The starting design is a nanobody modelled against the β-strands of the protein archease, which it meets with both its CDR loops and its framework.

Target: MMPAFETFEHGADVGVRGFGNTLEEAFANGAKAMFSVMVDIERVEAKDTFEIECSSYDLETLFVEWLNRLLTLAGTERVVFSEFRVHIKDYNLKALALGERFDPKRHEPSVEVKGATYSMLKVEKKNHQFMAQCVVDV

Starting design: EVQLVESGGGLVQPGRSLTLSCAASGSTSDENVFGWYRQAPGKQRELVAAIWFEYTAYADSVKGRFTISRDNAKNSIYLQMNSLRPEDTALYYCARFLDFSTFNRYWGQGTQVTVSS

Folding the sequences together gives this model.
Amino acid sequence: MMPAFETFEHGADVGVRGFGNTLEEAFANGAKAMFSVMVDIERVEAKDTFEIECSSYDLETLFVEWLNRLLTLAGTERVVFSEFRVHIKDYNLKALALGERFDPKRHEPSVEVKGATYSMLKVEKKNHQFMAQCVVDV
Amino acid sequence: EVQLVESGGGLVQPGRSLTLSCAASGSTSDENVFGWYRQAPGKQRELVAAIWFEYTAYADSVKGRFTISRDNAKNSIYLQMNSLRPEDTALYYCARFLDFSTFNRYWGQGTQVTVSS
Repeated sequence: MMPAFETFEHGADVGVRGFGNTLEEAFANGAKAMFSVMVDIERVEAKDTFEIECSSYDLETLFVEWLNRLLTLAGTERVVFSEFRVHIKDYNLKALALGERFDPKRHEPSVEVKGATYSMLKVEKKNHQFMAQCVVDV
Repeated sequence: EVQLVESGGGLVQPGRSLTLSCAASGSTSDENVFGWYRQAPGKQRELVAAIWFEYTAYADSVKGRFTISRDNAKNSIYLQMNSLRPEDTALYYCARFLDFSTFNRYWGQGTQVTVSS
């Protein structure tokens, strides 16, 4: 049975990987993997929605842009996210990120993700399943 | 420019149901993001439910009890609230999201839901 997301070791940094039956699910679950590195996402409640729009030149660079836009938004608004709804048309992405204002007492912060990188970057479809991954700097 | 008018609130007993309606000025489409929010006395406004294309999202406290839906032919958004509890007492707002680059939203004036014996 396919997990929704997972993390993997990459030296001093962390790899994040999202799976799905659609490209959009894989992107959403890749974001969930990234936020699971930073906080206990089981403790993050969906108290508001936050809108994201971005675009790129191909699906792999779109995935990196997606993750980096989320990090910028989270930092600017001082929020953390636990759920995502993604819509992709060509190389244009729109999404809703669901979460709440960061609460260091309740969210049990772990490590900061400084950015998504092109290291181990891959977006692929195998056996009717999509996967998106990259390494994030911690 | 966009007006949102909520209706359907009232005083109900615990365990009963209500349907809230939100009439939007102008046409609506699945690309539009709509949400229901609520604000209890002394509390901050919080998400109840959102709808966008085939996606829905719910606050943890209402999952399984509330259902958001949209009827673009009537330019209307609905919130079906089942198994109401006193903790659901609040002013309920409809919101339309303006775009995916900002946090600007149009808000209705709200409809009061009071759940008490």

Numbering runs sequentially along each chain, without an antibody scheme. The binder's framework residues Y37 and L47 lie along target K47 to T49. In CDR2, W52 rests on target R85, H87 and K94 to L96. In CDR3, F100 covers target E51 to E53, K94 and A95, while R105 forms salt bridges with target D48 and E51. All structures and outcomes here are computed predictions, untested by experiment. The starting sequence is the working design until a mutant improves on it.

Problem: In what direction, if any, would A57R+F100P+F103Y move binding?

Solution: Sharply downward, in the prediction. Binder A57 touched target L98, F100 spanned two strands, and F103 lay against target F50, L73 and E77. The mutant has no reliable placement. Losing the F100 ring or crowding position 57 could be responsible.

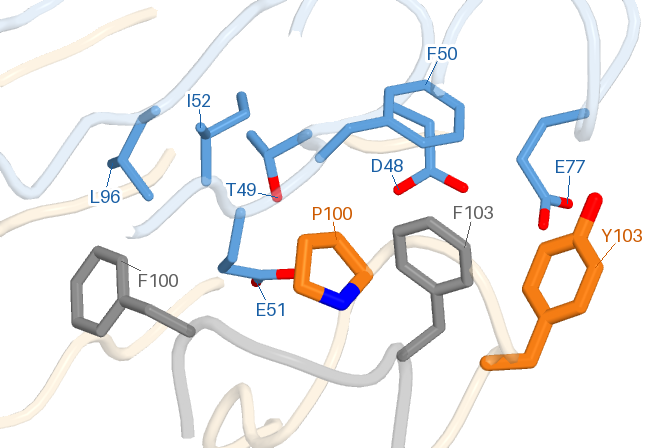
F100P+F103Y on the earlier pose near target F50, E51 and E77, with old side chains gray, new ones orange and target residues blue. Dashes in these pictures mark polar contacts in a single prediction; the text goes by what most predictions agree on, which may be fewer bonds.

Problem: Does A59Y+F103Y reduce affinity?

Solution: Yes, predicted affinity decreases. In CDR2, A59 only grazed target A46, whereas Y59 hydrogen-bonds to target E45 and leans on K47. Binder Y103 keeps target L73 but loses F50 and E77, which may outweigh the gains.

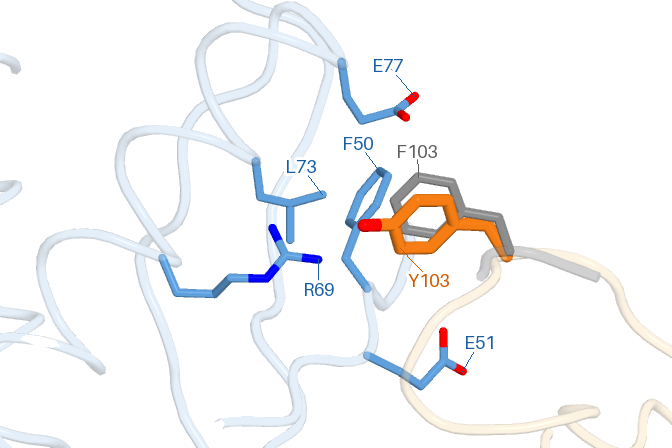
F103Y beside target F50, L73 and E77.

Problem: Does F34D+F53Y+T102S make the binder stick better?

Solution: No, modelled binding is much worse. Of these binder residues, only F53 had a steady partner, target H87. No dependable complex emerges to explain the loss, though a charge replacing F34 might disturb the nanobody's fold.

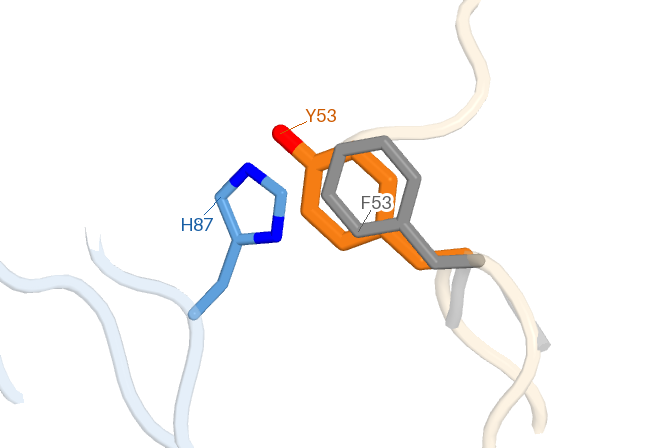
F53Y on the earlier pose, beside target H87.

Problem: Is Y55S+F97R beneficial, detrimental or neutral?

Solution: Beneficial, by prediction, and it becomes the working design. In CDR3, F97 lay against target T49 and E51. Arginine adds a salt bridge to E51 and a hydrogen bond to the T49 backbone, plausibly a better match for this acidic strand. In CDR2, S55 keeps target R85 but gives up V86. Elsewhere, binder E31 pairs with target K94, while F103 leaves target F50 and L73, and R105 loses its bond to the target's T49 backbone. Neither mutation can be credited alone.

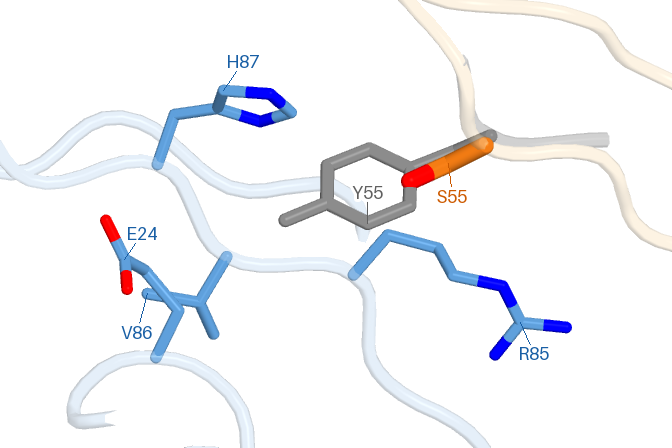
Y55S beside target R85, V86 and H87.

Problem: Which way, if at all, would A59L+F100Q shift binding?

Solution: Far downward, as computed. Binder A59 scarcely reached the target, but F100 had broad contact. The mutant cannot be placed with confidence, perhaps because polar glutamine is a poor substitute for that flat ring.

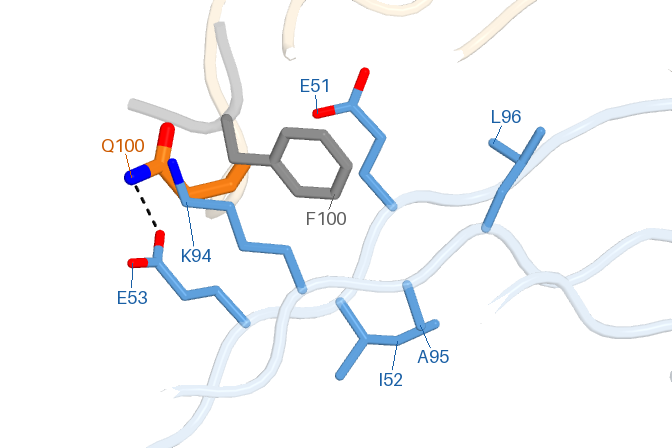
F100Q near target E51 to E53 and K94 to L96.

Problem: Does S55F+R97Y lower affinity?

Solution: Yes, it is predicted to fall. Binder F55 adds target V86 to its R85 contact, and F103 regains its original partners. Binder Y97 still touches target T49 and E51 and hydrogen-bonds to T49, but cannot form the salt bridge. Charge pairing may matter more here than extra packing.

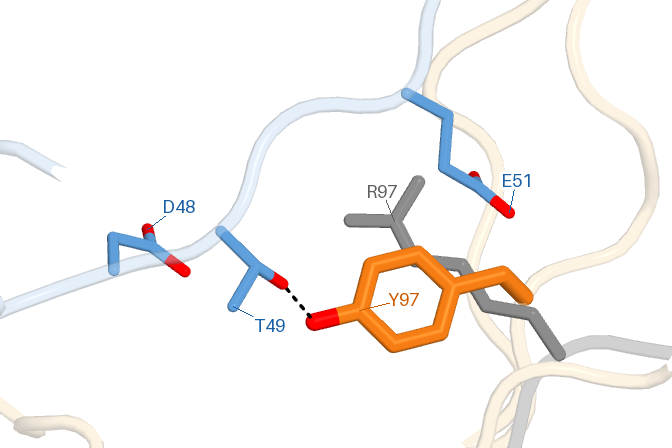
R97Y beside target D48, T49 and E51.

Problem: Would W52Y+F53Q+A57M tighten binding?

Solution: No, expected binding is far weaker, with no trustworthy pose. All three mutations lie in CDR2, where W52 spanned two target strands, F53 met target H87 and A57 met target L98. Their effects cannot be separated.

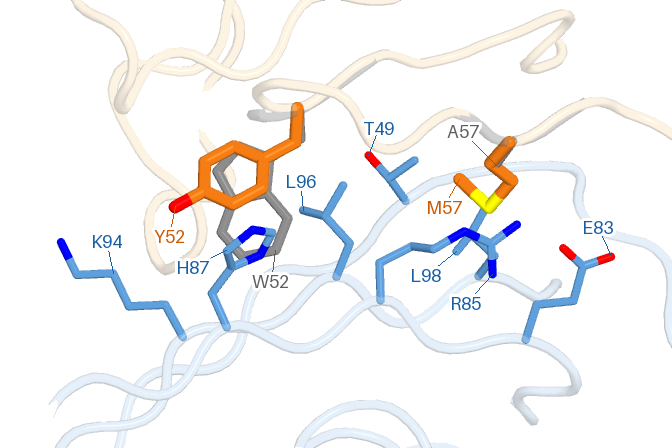
W52Y+A57M on the earlier pose, near target H87, L96 and L98.

Problem: Choose one label for W52Y+F53T: beneficial, detrimental or neutral.

Solution: Strongly detrimental in the model. Even with binder A57 intact, no convincing complex forms. Tyrosine may cover target H87 and K94 to L96 less well than tryptophan, although threonine at 53 could also be too short to reach H87.

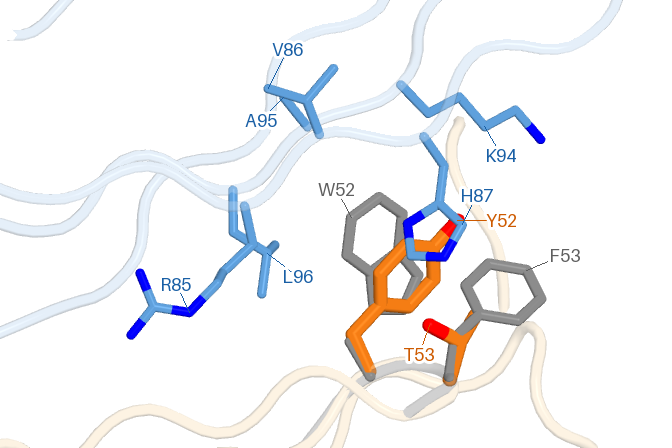
W52Y+F53T on the earlier pose, near target R85, H87 and L96.

Problem: In what direction, if any, would V33G+F53L move binding?

Solution: Steeply downward, by prediction. V33 in CDR1 touched target L96 and F53 touched target H87, but the mutant's placement is uncertain. Glycine removes a side chain and loosens the backbone, either of which might hurt.

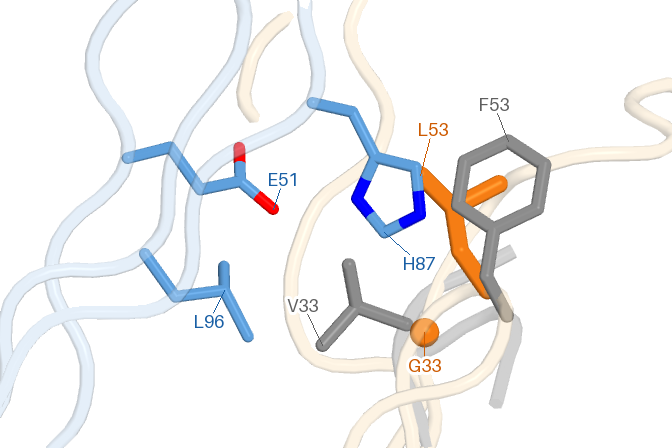
V33G+F53L on the earlier pose, near target E51, H87 and L96.

Problem: Does W52S+R97D reduce affinity?

Solution: Yes, computed affinity drops greatly, and no reliable pose remains. Serine removes the binder's broad indole, while aspartate would put a negative charge beside target E51. Both are plausible causes.

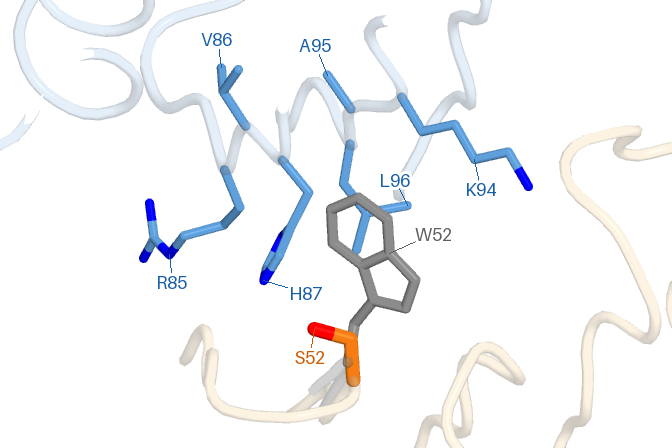
W52S on the earlier pose, near target H87, K94 and L96.

Problem: Does F53Y+F100R help the binder stick?

Solution: No, predicted binding is much worse. Binder Y53 retains target H87. Binder R100 forms a salt bridge with target E53 but abandons E51, I52, K94 and A95. An ion pair seems poor compensation for the ring's packing.

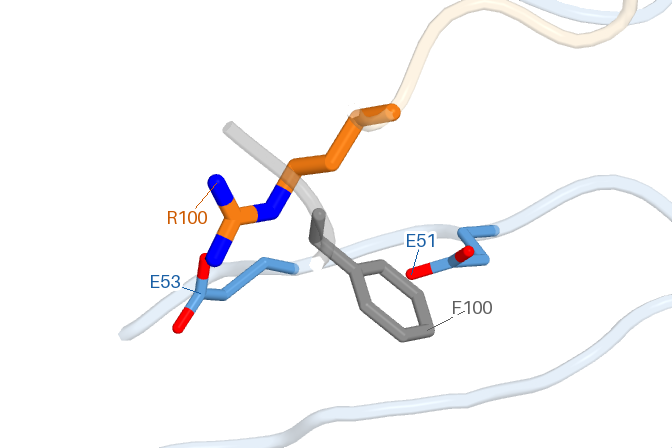
F100R near target E51 and E53, with the old binder laid onto the new pose.

Problem: Is T56D+R105S beneficial, detrimental or neutral?

Solution: Highly detrimental, as modelled. Binder position 56 keeps its backbone hydrogen bond to target R85. S105, however, loses the salt bridge to target D48. Binder R97 also loses its bridge to target E51, and F100 slips off target K94 and A95. Making the binder more negative probably suits this acidic site badly.

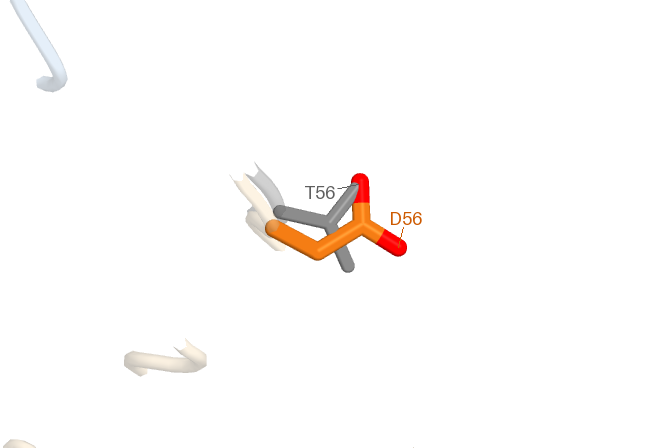
T56D, with no target residue near enough to draw.

Problem: Which way, if at all, would N32H+S55Y shift binding?

Solution: Far downward, in the prediction. Binder position 32 has no steady contact before or after. Y55 recovers its packing and hydrogen bond with target V86, while binder F100 loses target A95. These small changes do not explain so large a drop.

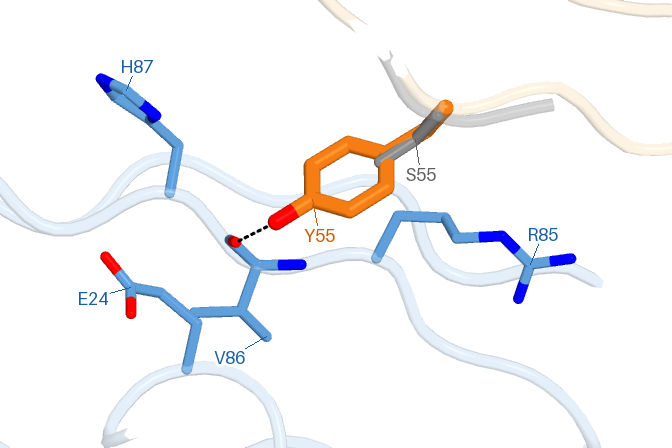
S55Y beside target R85, V86 and H87.

Problem: Does F53L+F103R lower affinity?

Solution: No, predicted affinity rises, and both mutations join the working design. Binder L53 still meets target H87, so that contact needs no ring. F103 had no steady partner left, and R103 just brushes target E77, perhaps adding electrostatic attraction. Binder R97 loses its bond to the target's T49 backbone, so the contacts explain the gain only partly. Leucine's acceptance here points toward V33G as the trouble in V33G+F53L.

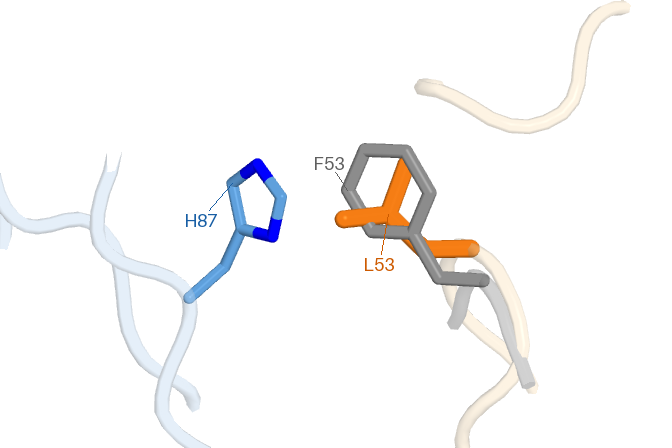
F53L beside target H87.

Problem: Would F34M+L98V+S101L make the binder stick better?

Solution: Yes, modelled binding improves, and this becomes the working design. In CDR3, S101 had no steady partner, whereas L101 rests on target I52 and E53, taking over I52 from binder F100. Binder R97 and R105 regain hydrogen bonds to the target's T49 backbone, and V33 reaches target E51. The added nonpolar packing is a plausible cause, though M34 and V98, still without steady target contacts, may help shape the loops.

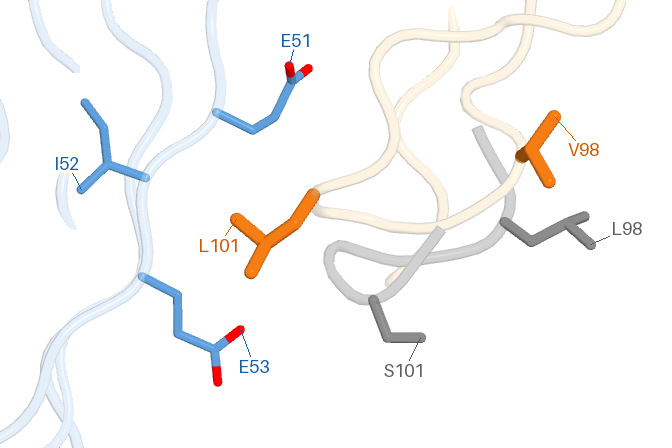
L98V+S101L near target E51, I52 and E53, with the old binder laid onto the new pose.

Problem: Choose one label for V33I+T56D+R97H: beneficial, detrimental or neutral.

Solution: Detrimental, by prediction. Binder I33 keeps target L96 but loses E51, and D56 keeps the backbone bond to target R85. H97 hydrogen-bonds to target T49 and E51 without a salt bridge. As with tyrosine, a largely neutral residue may serve less well here than arginine.

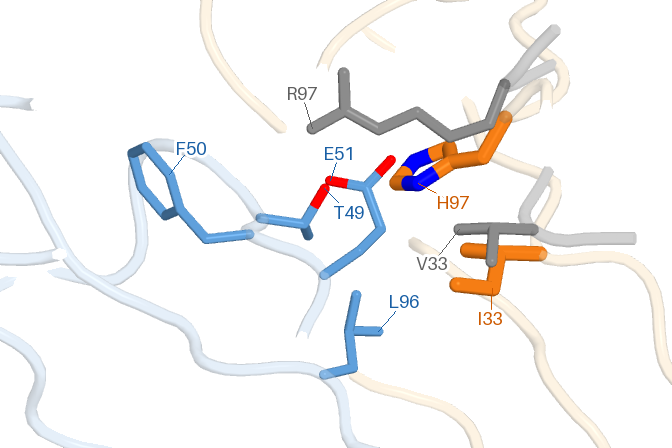
V33I+R97H near target T49, E51 and L96.

Problem: In what direction, if any, would F100K+L101R move binding?

Solution: Sharply downward, as computed. Binder F100 lay against target E51, K94 and L96. Lysine instead pairs with target E53 while approaching the like charge of K94. Binder R101 loses leucine's hold on target I52 and E53. This patch appears to prefer nonpolar cover despite its acidic residues.

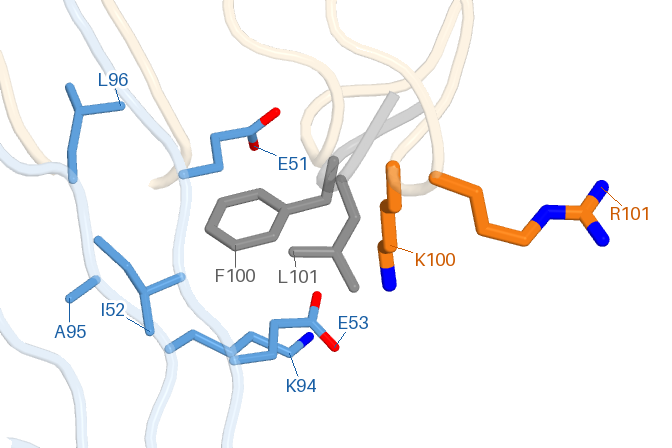
F100K+L101R near target I52, E53 and K94.

The best design overall carries F34M+F53L+Y55S+F97R+L98V+S101L+F103R. It is predicted to bind far better than the start, through a confidently modelled interface.

Final design: EVQLVESGGGLVQPGRSLTLSCAASGSTSDENVMGWYRQAPGKQRELVAAIWLESTAYADSVKGRFTISRDNAKNSIYLQMNSLRPEDTALYYCARRVDFLTRNRYWGQGTQVTVSS

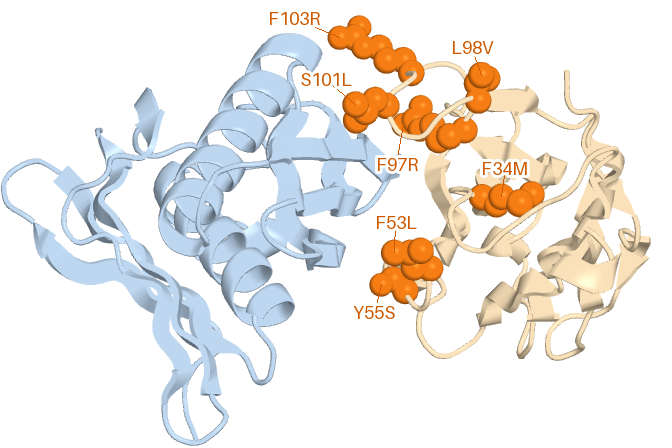
The final complex, with the target pale blue, the binder pale orange and side chains that differ from the start as orange spheres.

The predictions favor binder arginines facing the target's acids: R97 at E51, R105 at D48 and R103 at E77, all salt bridges in the final model. They also favor broad aromatic residues at binder W52 and F100, supported by V33 on target L96, L53 on target H87 and L101 on target I52 and E53. A small serine at binder position 55 accompanies the better designs. Binder Y37 and L47 hold the target's K47 to T49 stretch, though neither was varied.

The predictions disfavor shrinking binder W52 or V33, placing proline or a polar or charged residue at 100, and removing positive charge at 97 or 105. Since every mutant combines mutations, these preferences remain inferences.